# Minibinder mutations against a HEAT repeat protein

The target was a HEAT repeat domain-containing protein from Flavobacteriales.

Target sequence: MSKHILGLTSKEDGVVSKALRTIHDKGTQASIRPLLEAFAARKDDALREEMLGMLSSMKLSAAEDIFLEALSDPKLAHVAGDILQCLWSCGFMCDGRLALVVEVACQGDFKQAMEGATLLEQVETVQDEKDLLEAQVIVGEAMGDASKKGIAPFLEGMKAHLAMLQDTLM

Starting binder: MKEELKEKIIELYKEYFEYGGISKLRRKIGEVAELVSKGMSEEDAFAVFLEKLSEEELEQVLKWLERIVKRVKQ

Predicted structure:
């Protein structure tokens, strides 16, 4: 394990800051999951915000699959909204994974639903009709669920966008 | 505190719009779209949406909009 990866969980802020600079300069796809885990475990401070900023501006294409896999990880469930934010902020289209995005959004709180709806909105084309149809079923079921009233504005937005995507196939 | 948060959010919305934000809030927030379809301006519809939110939700919207505005400026 690289020294800069070990530095991410140091109790000394200077060591964490140095690790972040090293990842910024020399980071590979191997740095992405450890950075995400460090962010998830860290107290709400300026360094945590810096970690999120780095995750949200990843230029490595490998980041997309790492973030999508992380959405299904129970250990990271408490930051799923932040992961959704990273996906849209990095400009990832999540081809073939619309159902996963929608499912995570619909299972979440206000922030998680807002971030998921934002990610979905940037998708302009559909290549997998079955993925689109599954996403539509998930949103429809969530809209019928009274316990999800608090995220209804985002459910409505996602439904409308999915309908627009379906129309582009016709 | 809520009023101060709403003022900051509306200020960022105006910046988002003026900076060429093509992706309208009505595409992200279904309540905004519904109100606009009934003849309300998008800014007024967004303000209605904000009035229903808790202080915590307003803080989340503020951070969310800050990140969107930052992305549009890049």
């Amino acid at each position: 394990m690289s020294k800069h990866i070990l530095g991410l969980t140091s109790k000394e802020d200077g060591v964490v800051s140095k690790a972040l600079r090293t990842i910024h300069d020399k980071g590979t796809q191997a740095s992405i999951r450890p950075l995400l885990e460090a962010f998830a475990a860290r107290k709400d401070d300026a360094l945590r915000e810096e970690m999120l900023g780095m995750l949200s501006s990843m230029k490595l294409s490998a980041a997309e699959d790492i973030f999508l896999e992380a959405l299904s990880d129970p250990k990271l469930a408490h930051v799923a909204g932040d992961i959704l934010q990273c996906l849209w902020s990095c400009g990832f289209m999540c081809d073939g994974r619309l159902a996963l995005v929608v499912e995570v959004a619909c299972q979440g709180d206000f922030k998680q639903a807002m971030e998921g709806a934002t990610l979905l909105e940037q998708v302009e084309t559909v290549q997998d009709e079955k993925d689109l149809l599954e996403a539509q079923v998930i949103v429809g079921e969530a809209m019928g669920d009274a316990s999800k009233k608090g995220i209804a504005p985002f459910l409505e937005g996602m439904k409308a966008h999915l309908a627009m995507l379906q129309d582009t196939l016709m | 505190m809520k009023e101060e948060l709403k003022e900051k959010i509306i200020e960022l919305y105006k910046e988002y719009f003026e900076y060429g934000g093509i992706s309208k809030l009505r595409r992200k927030i279904g309540e905004v779209a519904e109100l606009v379809s009934k003849g309300m301006s998008e800014e007024d519809a967004f303000a209605v949406f904000l009035e229903k939110l808790s202080e915590e939700e307003l803080e989340q919207v503020l951070k969310w909009l800050e990140r969107i505005v930052k992305r549009v400026k890049q």

All structures and binding effects described here were computed, and none is an experimental finding.

## Step 1: S23G+F49Y

S23G+F49Y ranked far lower than the starting baseline. Binder F49 had rested against target F110, P153 and F154, whereas tyrosine kept only P153. Its hydroxyl may have suited this nonpolar patch poorly, but G23, which made no lasting contact, could also have loosened binder helix 2.

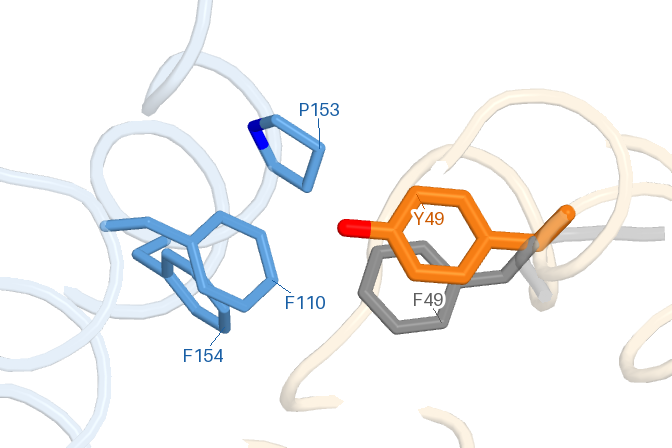
F49Y near target F110, P153 and F154, with the old side chain gray, the new one orange and target residues blue. Throughout, dashed lines are the polar contacts of just the one model drawn; a bond that most other predictions lack is treated as absent in the text.

## Step 2: I29T

I29T reduced predicted binding. This binder loop position went from grazing target P153 and F154 to packing against them, while binder K28 lost its packing on target E121. Placing a polar group against nonpolar rings may have been a poor exchange.

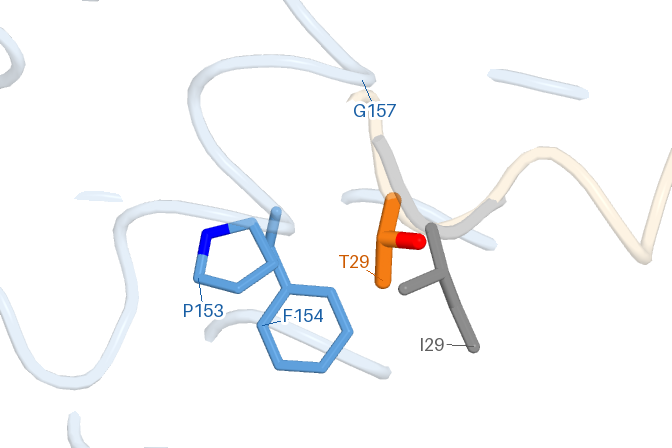
I29T beside target P153, F154 and G157.

## Step 3: E31T+V72A

E31T+V72A came out ahead in the prediction and became the baseline. Binder position 31 only brushed target P153 and E156 before and after, and position 72 had no persistent contact. Binder R71 gained a hydrogen bond to target Q122. Removing negative charge near E156 plausibly helped, though neither mutation was tested alone.

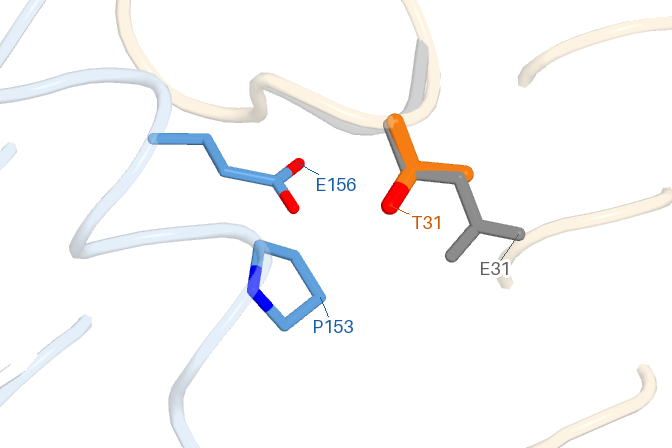
E31T near target P153 and E156.

## Step 4: Q60K

With Q60K, the modelled interaction got weaker. Both side chains lay against target K111, so the added positive charge may have been repelled. Binder E34 no longer sat close to the like-charged target E156, but any relief was evidently insufficient.

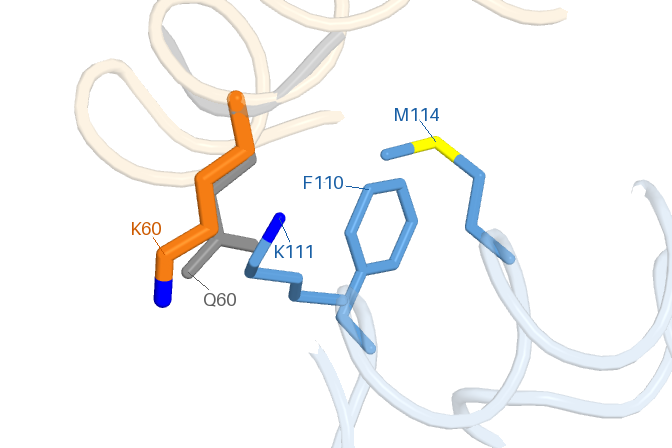
Q60K with target F110, K111 and M114.

## Step 5: K28V

K28V improved predicted binding and was carried forward. The lysine in binder helix 2 had touched target T118 and formed a salt bridge with E121. Valine packed against both and also reached target A117 and F154, suggesting that a compact hydrophobic group fitted better. Binder K24 took over the salt bridge, while binder R71 lost its bond to target Q122.

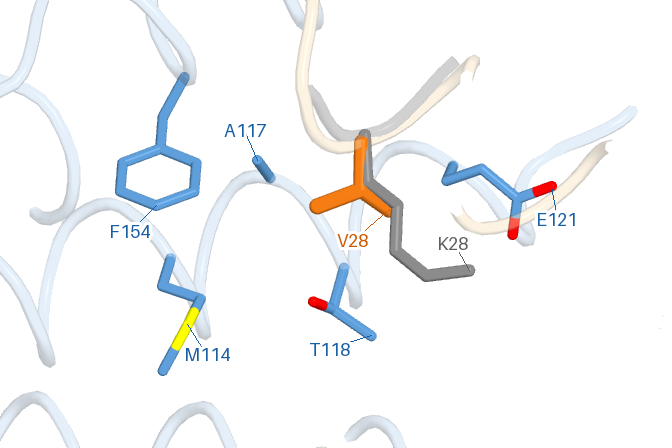
K28V among target A117, T118, E121 and F154.

## Step 6: Q60L

Q60L left predicted binding essentially unchanged and was not kept. Leucine retained target K111 and added F110, but binder F49 lost its own contact with F110. The gain and loss may have cancelled.

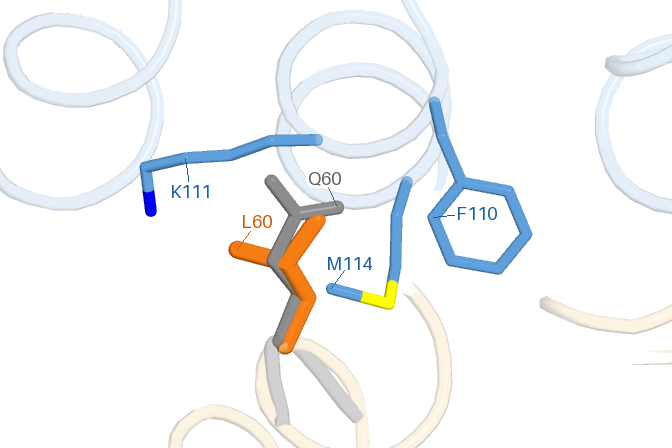
Q60L beside target F110, K111 and M114.

## Step 7: K24F+I29R

K24F+I29R made the modelled interaction much weaker. Binder F24 lost the lysine's salt bridge to target E121, and binder R29 settled against target A160 in place of light contact with P153 and F154. Binder V28 also came away from target A117, T118 and E121, suggesting that the pair had unseated helix 2.

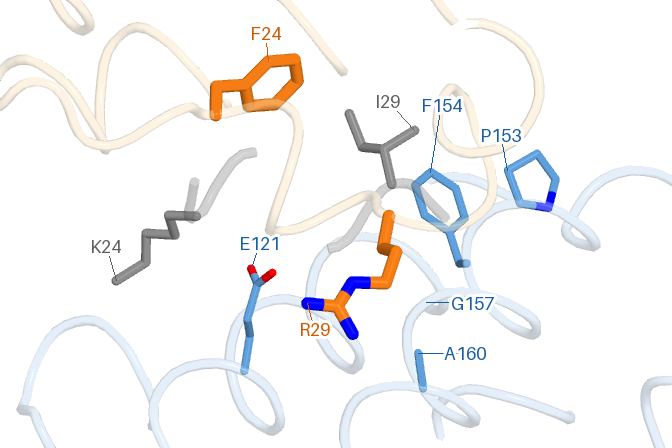
K24F+I29R with target E121, P153, F154 and A160.

## Step 8: V28F+T31E

V28F+T31E fell far behind in the prediction. Phenylalanine kept target A117 and E121 but lost T118 and F154, while the restored glutamate left target P153 and skimmed E156. Target E121 lost its salt bridge with binder K24 and its packing with binder R27. Excess bulk and charge repulsion could both have contributed.

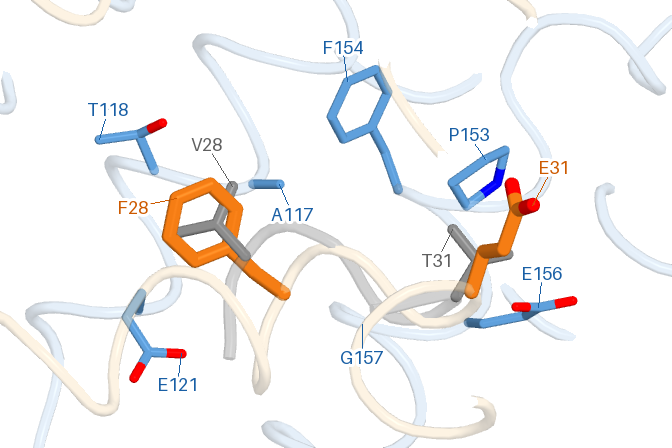
V28F+T31E near target A117, T118, E121, P153, F154 and E156.

## Step 9: G30E+W64Y

G30E+W64Y sharply reduced predicted binding. Binder G30 had formed a backbone-to-backbone hydrogen bond with target P153, which glutamate exchanged for contact with the acidic target E156. Nearby binder K24, V28 and T31 also lost contacts. Binder Y64 kept the tryptophan's packing on target M114 and hydrogen bond to T118, and reached W88 and E115 too. That made G30E the likelier cause, though it was not isolated.

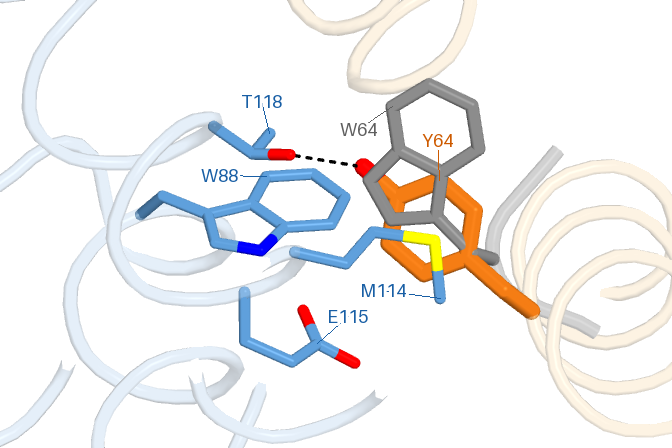
W64Y among target W88, M114, E115 and T118.

## Step 10: I22A+I68L

The modelled interaction got stronger with I22A+I68L, and both mutations entered the baseline. Binder position 22 had no lasting target contact in either form, and leucine in helix 5 lay against target W88 as isoleucine had. The contacts did not explain the gain.

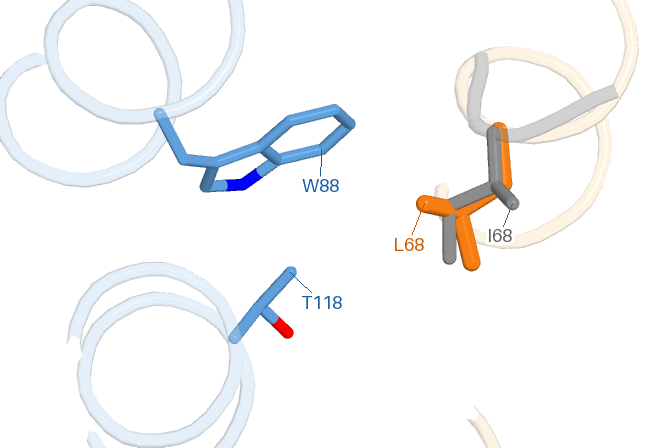
I68L beside target W88 and T118.

## Step 11: Q60K+L68P

Q60K+L68P ranked much lower. Lysine touched target F110 as well as K111, and proline still met target W88. However, binder K24 lost its salt bridge to target E121, binder F49 left target F110, and binder R67 lost its hydrogen bond to target Q85. Proline probably distorted helix 5, compounding a lysine that had already proved unfavorable alone.

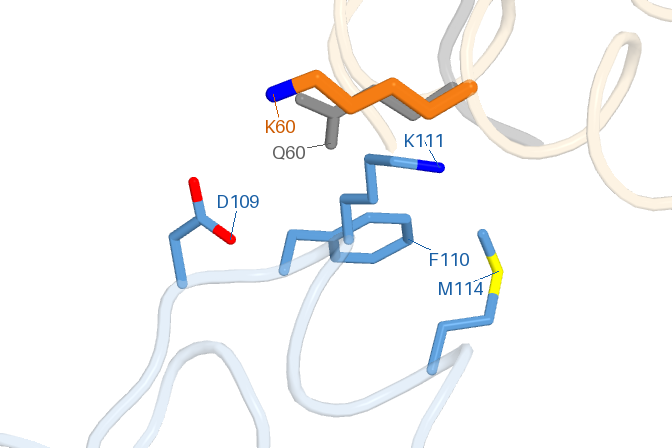
Q60K near target D109, F110, K111 and M114.

## Step 12: V28I+L68R

V28I+L68R came out about level in the prediction, so the baseline stood. Isoleucine held target A117, T118 and E121 but not F154, and arginine added target T118 to the W88 contact. Binder K24 lost its salt bridge. Arginine's long aliphatic stem may have substituted for leucine.

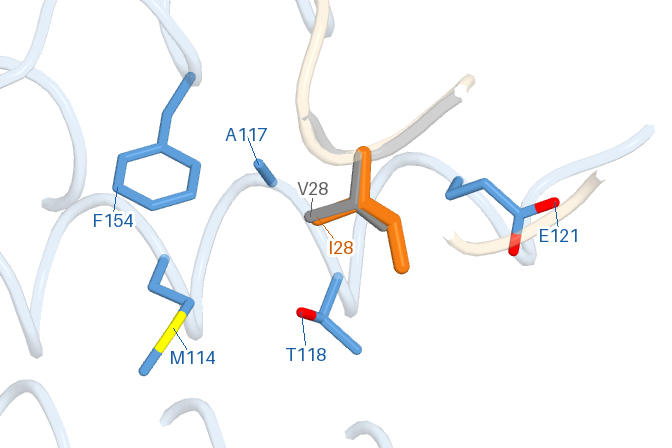
V28I with target A117, T118, E121 and F154.

## Step 13: R27K

R27K ranked about the same and was not adopted. Lysine stayed against target E121 without arginine's salt bridge. That bridge may have been dispensable while binder K24 still paired with the same glutamate.

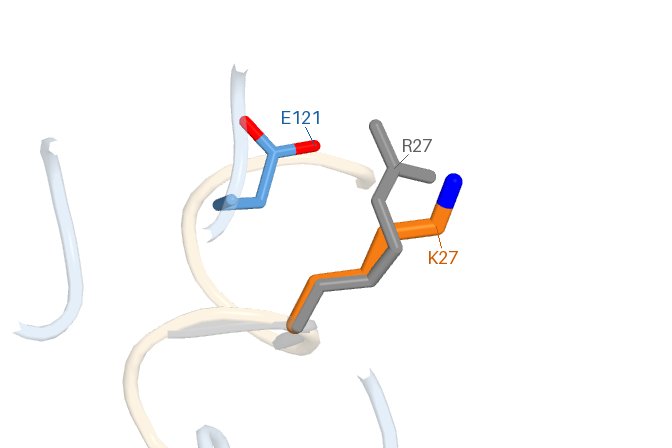
R27K beside target E121.

## Step 14: V28I+E57Y

Predicted binding was roughly unchanged by V28I+E57Y, and the baseline stayed. Isoleucine met the same target residues as valine, and tyrosine lay against target F110 as glutamate had. Binder Q60 lost contact with target K111. The larger side chains found no new partners.

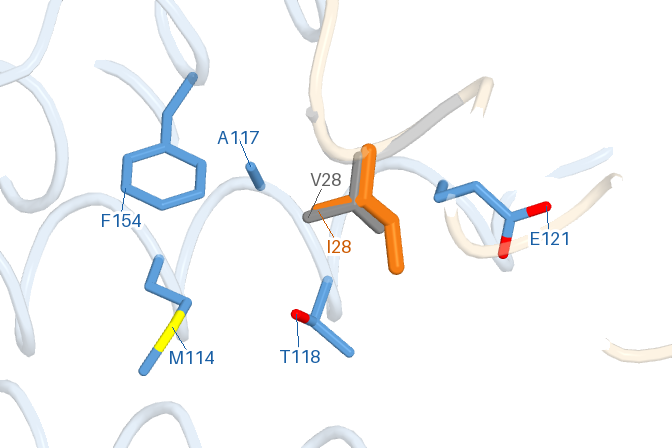
V28I among target M114, A117, T118, E121 and F154.

## Step 15: Q60Y+L68W

Q60Y+L68W came out behind in the prediction. Tyrosine extended from target K111 to M114 and hydrogen-bonded to E115, while tryptophan touched target T118 as well as W88. Binder V61 gained target M114, and binder R67 no longer sat near the positive target K111. These apparently favorable contacts did not account for the decline.

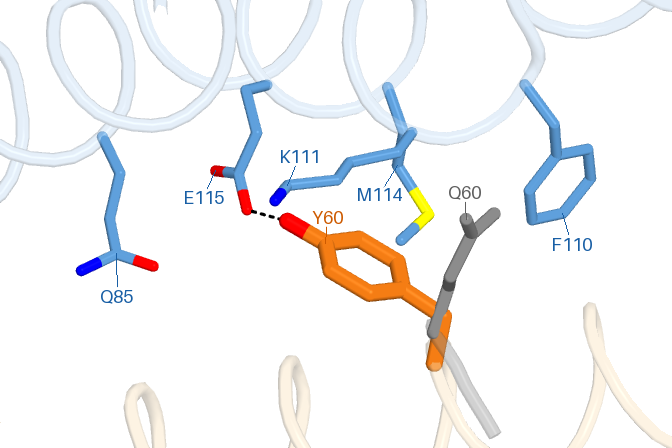
Q60Y near target K111, M114 and E115.

## Step 16: F49L+R71L

F49L+R71L weakened the modelled interaction. The smaller binder L49 lost target F110 and P153. Binder L71 packed against target W88 and S89 but could not reproduce arginine's hydrogen bond to the S89 backbone. Either loss could have been responsible.

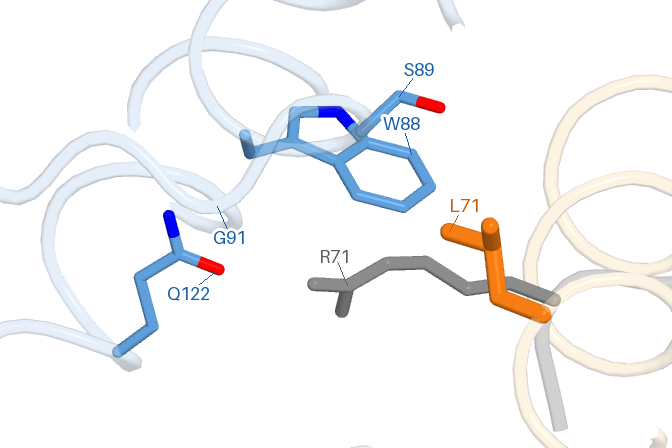
R71L with target W88, S89, G91 and Q122.

## Step 17: R27Y+R67H

R27Y+R67H ranked lower. Tyrosine only grazed target E121 and G157, and both binder positions 24 and 27 lost their salt bridges to E121. Histidine preserved the contacts with target Q85 and W88 but not the salt bridge to E115. Target F154 passed from binder V28 to I29. Leaving both target glutamates without those charged partners probably contributed.

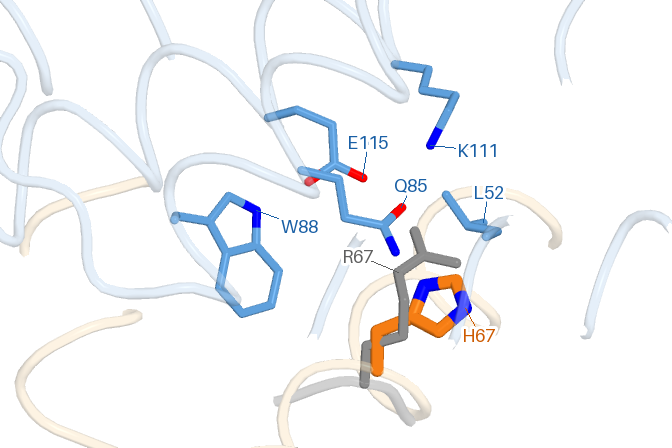
R67H near target Q85, W88, K111 and E115.

## Final design

The best design was the baseline from step 10, carrying I22A+K28V+E31T+I68L+V72A. It ranked far higher than the start in the prediction.

Final binder: MKEELKEKIIELYKEYFEYGGASKLRRVIGTVAELVSKGMSEEDAFAVFLEKLSEEELEQVLKWLERLVKRAKQ

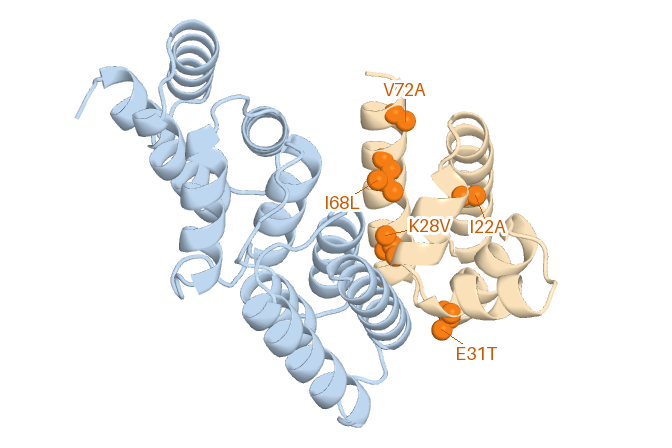
The final complex, with the target pale blue, the binder pale orange and side chains that differed from the start as orange spheres.

## What this target wanted from a binder

The predictions favored a compact hydrophobic residue at binder position 28, against target A117, T118, E121 and F154. Valine there was the only gain isolated to one mutation, and isoleucine was tolerated in pairs. Positive residues at binder 24 and 27 complemented target E121, where losing either salt bridge appeared tolerable. Target P153 was best met by the backbone of binder G30, a neutral T31 and the nonpolar ring of F49, which also joined binder L53, E57 and V61 around target F110.

In binder helix 5, the favored design used aromatic W64 against target M114 and T118, and aliphatic L68 against target W88. Binder R67 and R71 combined packing on W88 with polar bonds to target Q85, E115 and S89.

The predictions disfavored lysine at binder 60 and threonine at 29. Paired mutations argued less firmly against glutamate at binder 30 or 31, an aromatic at 28, replacing F49, and proline in helix 5. Extra contacts alone did not reliably improve predicted binding.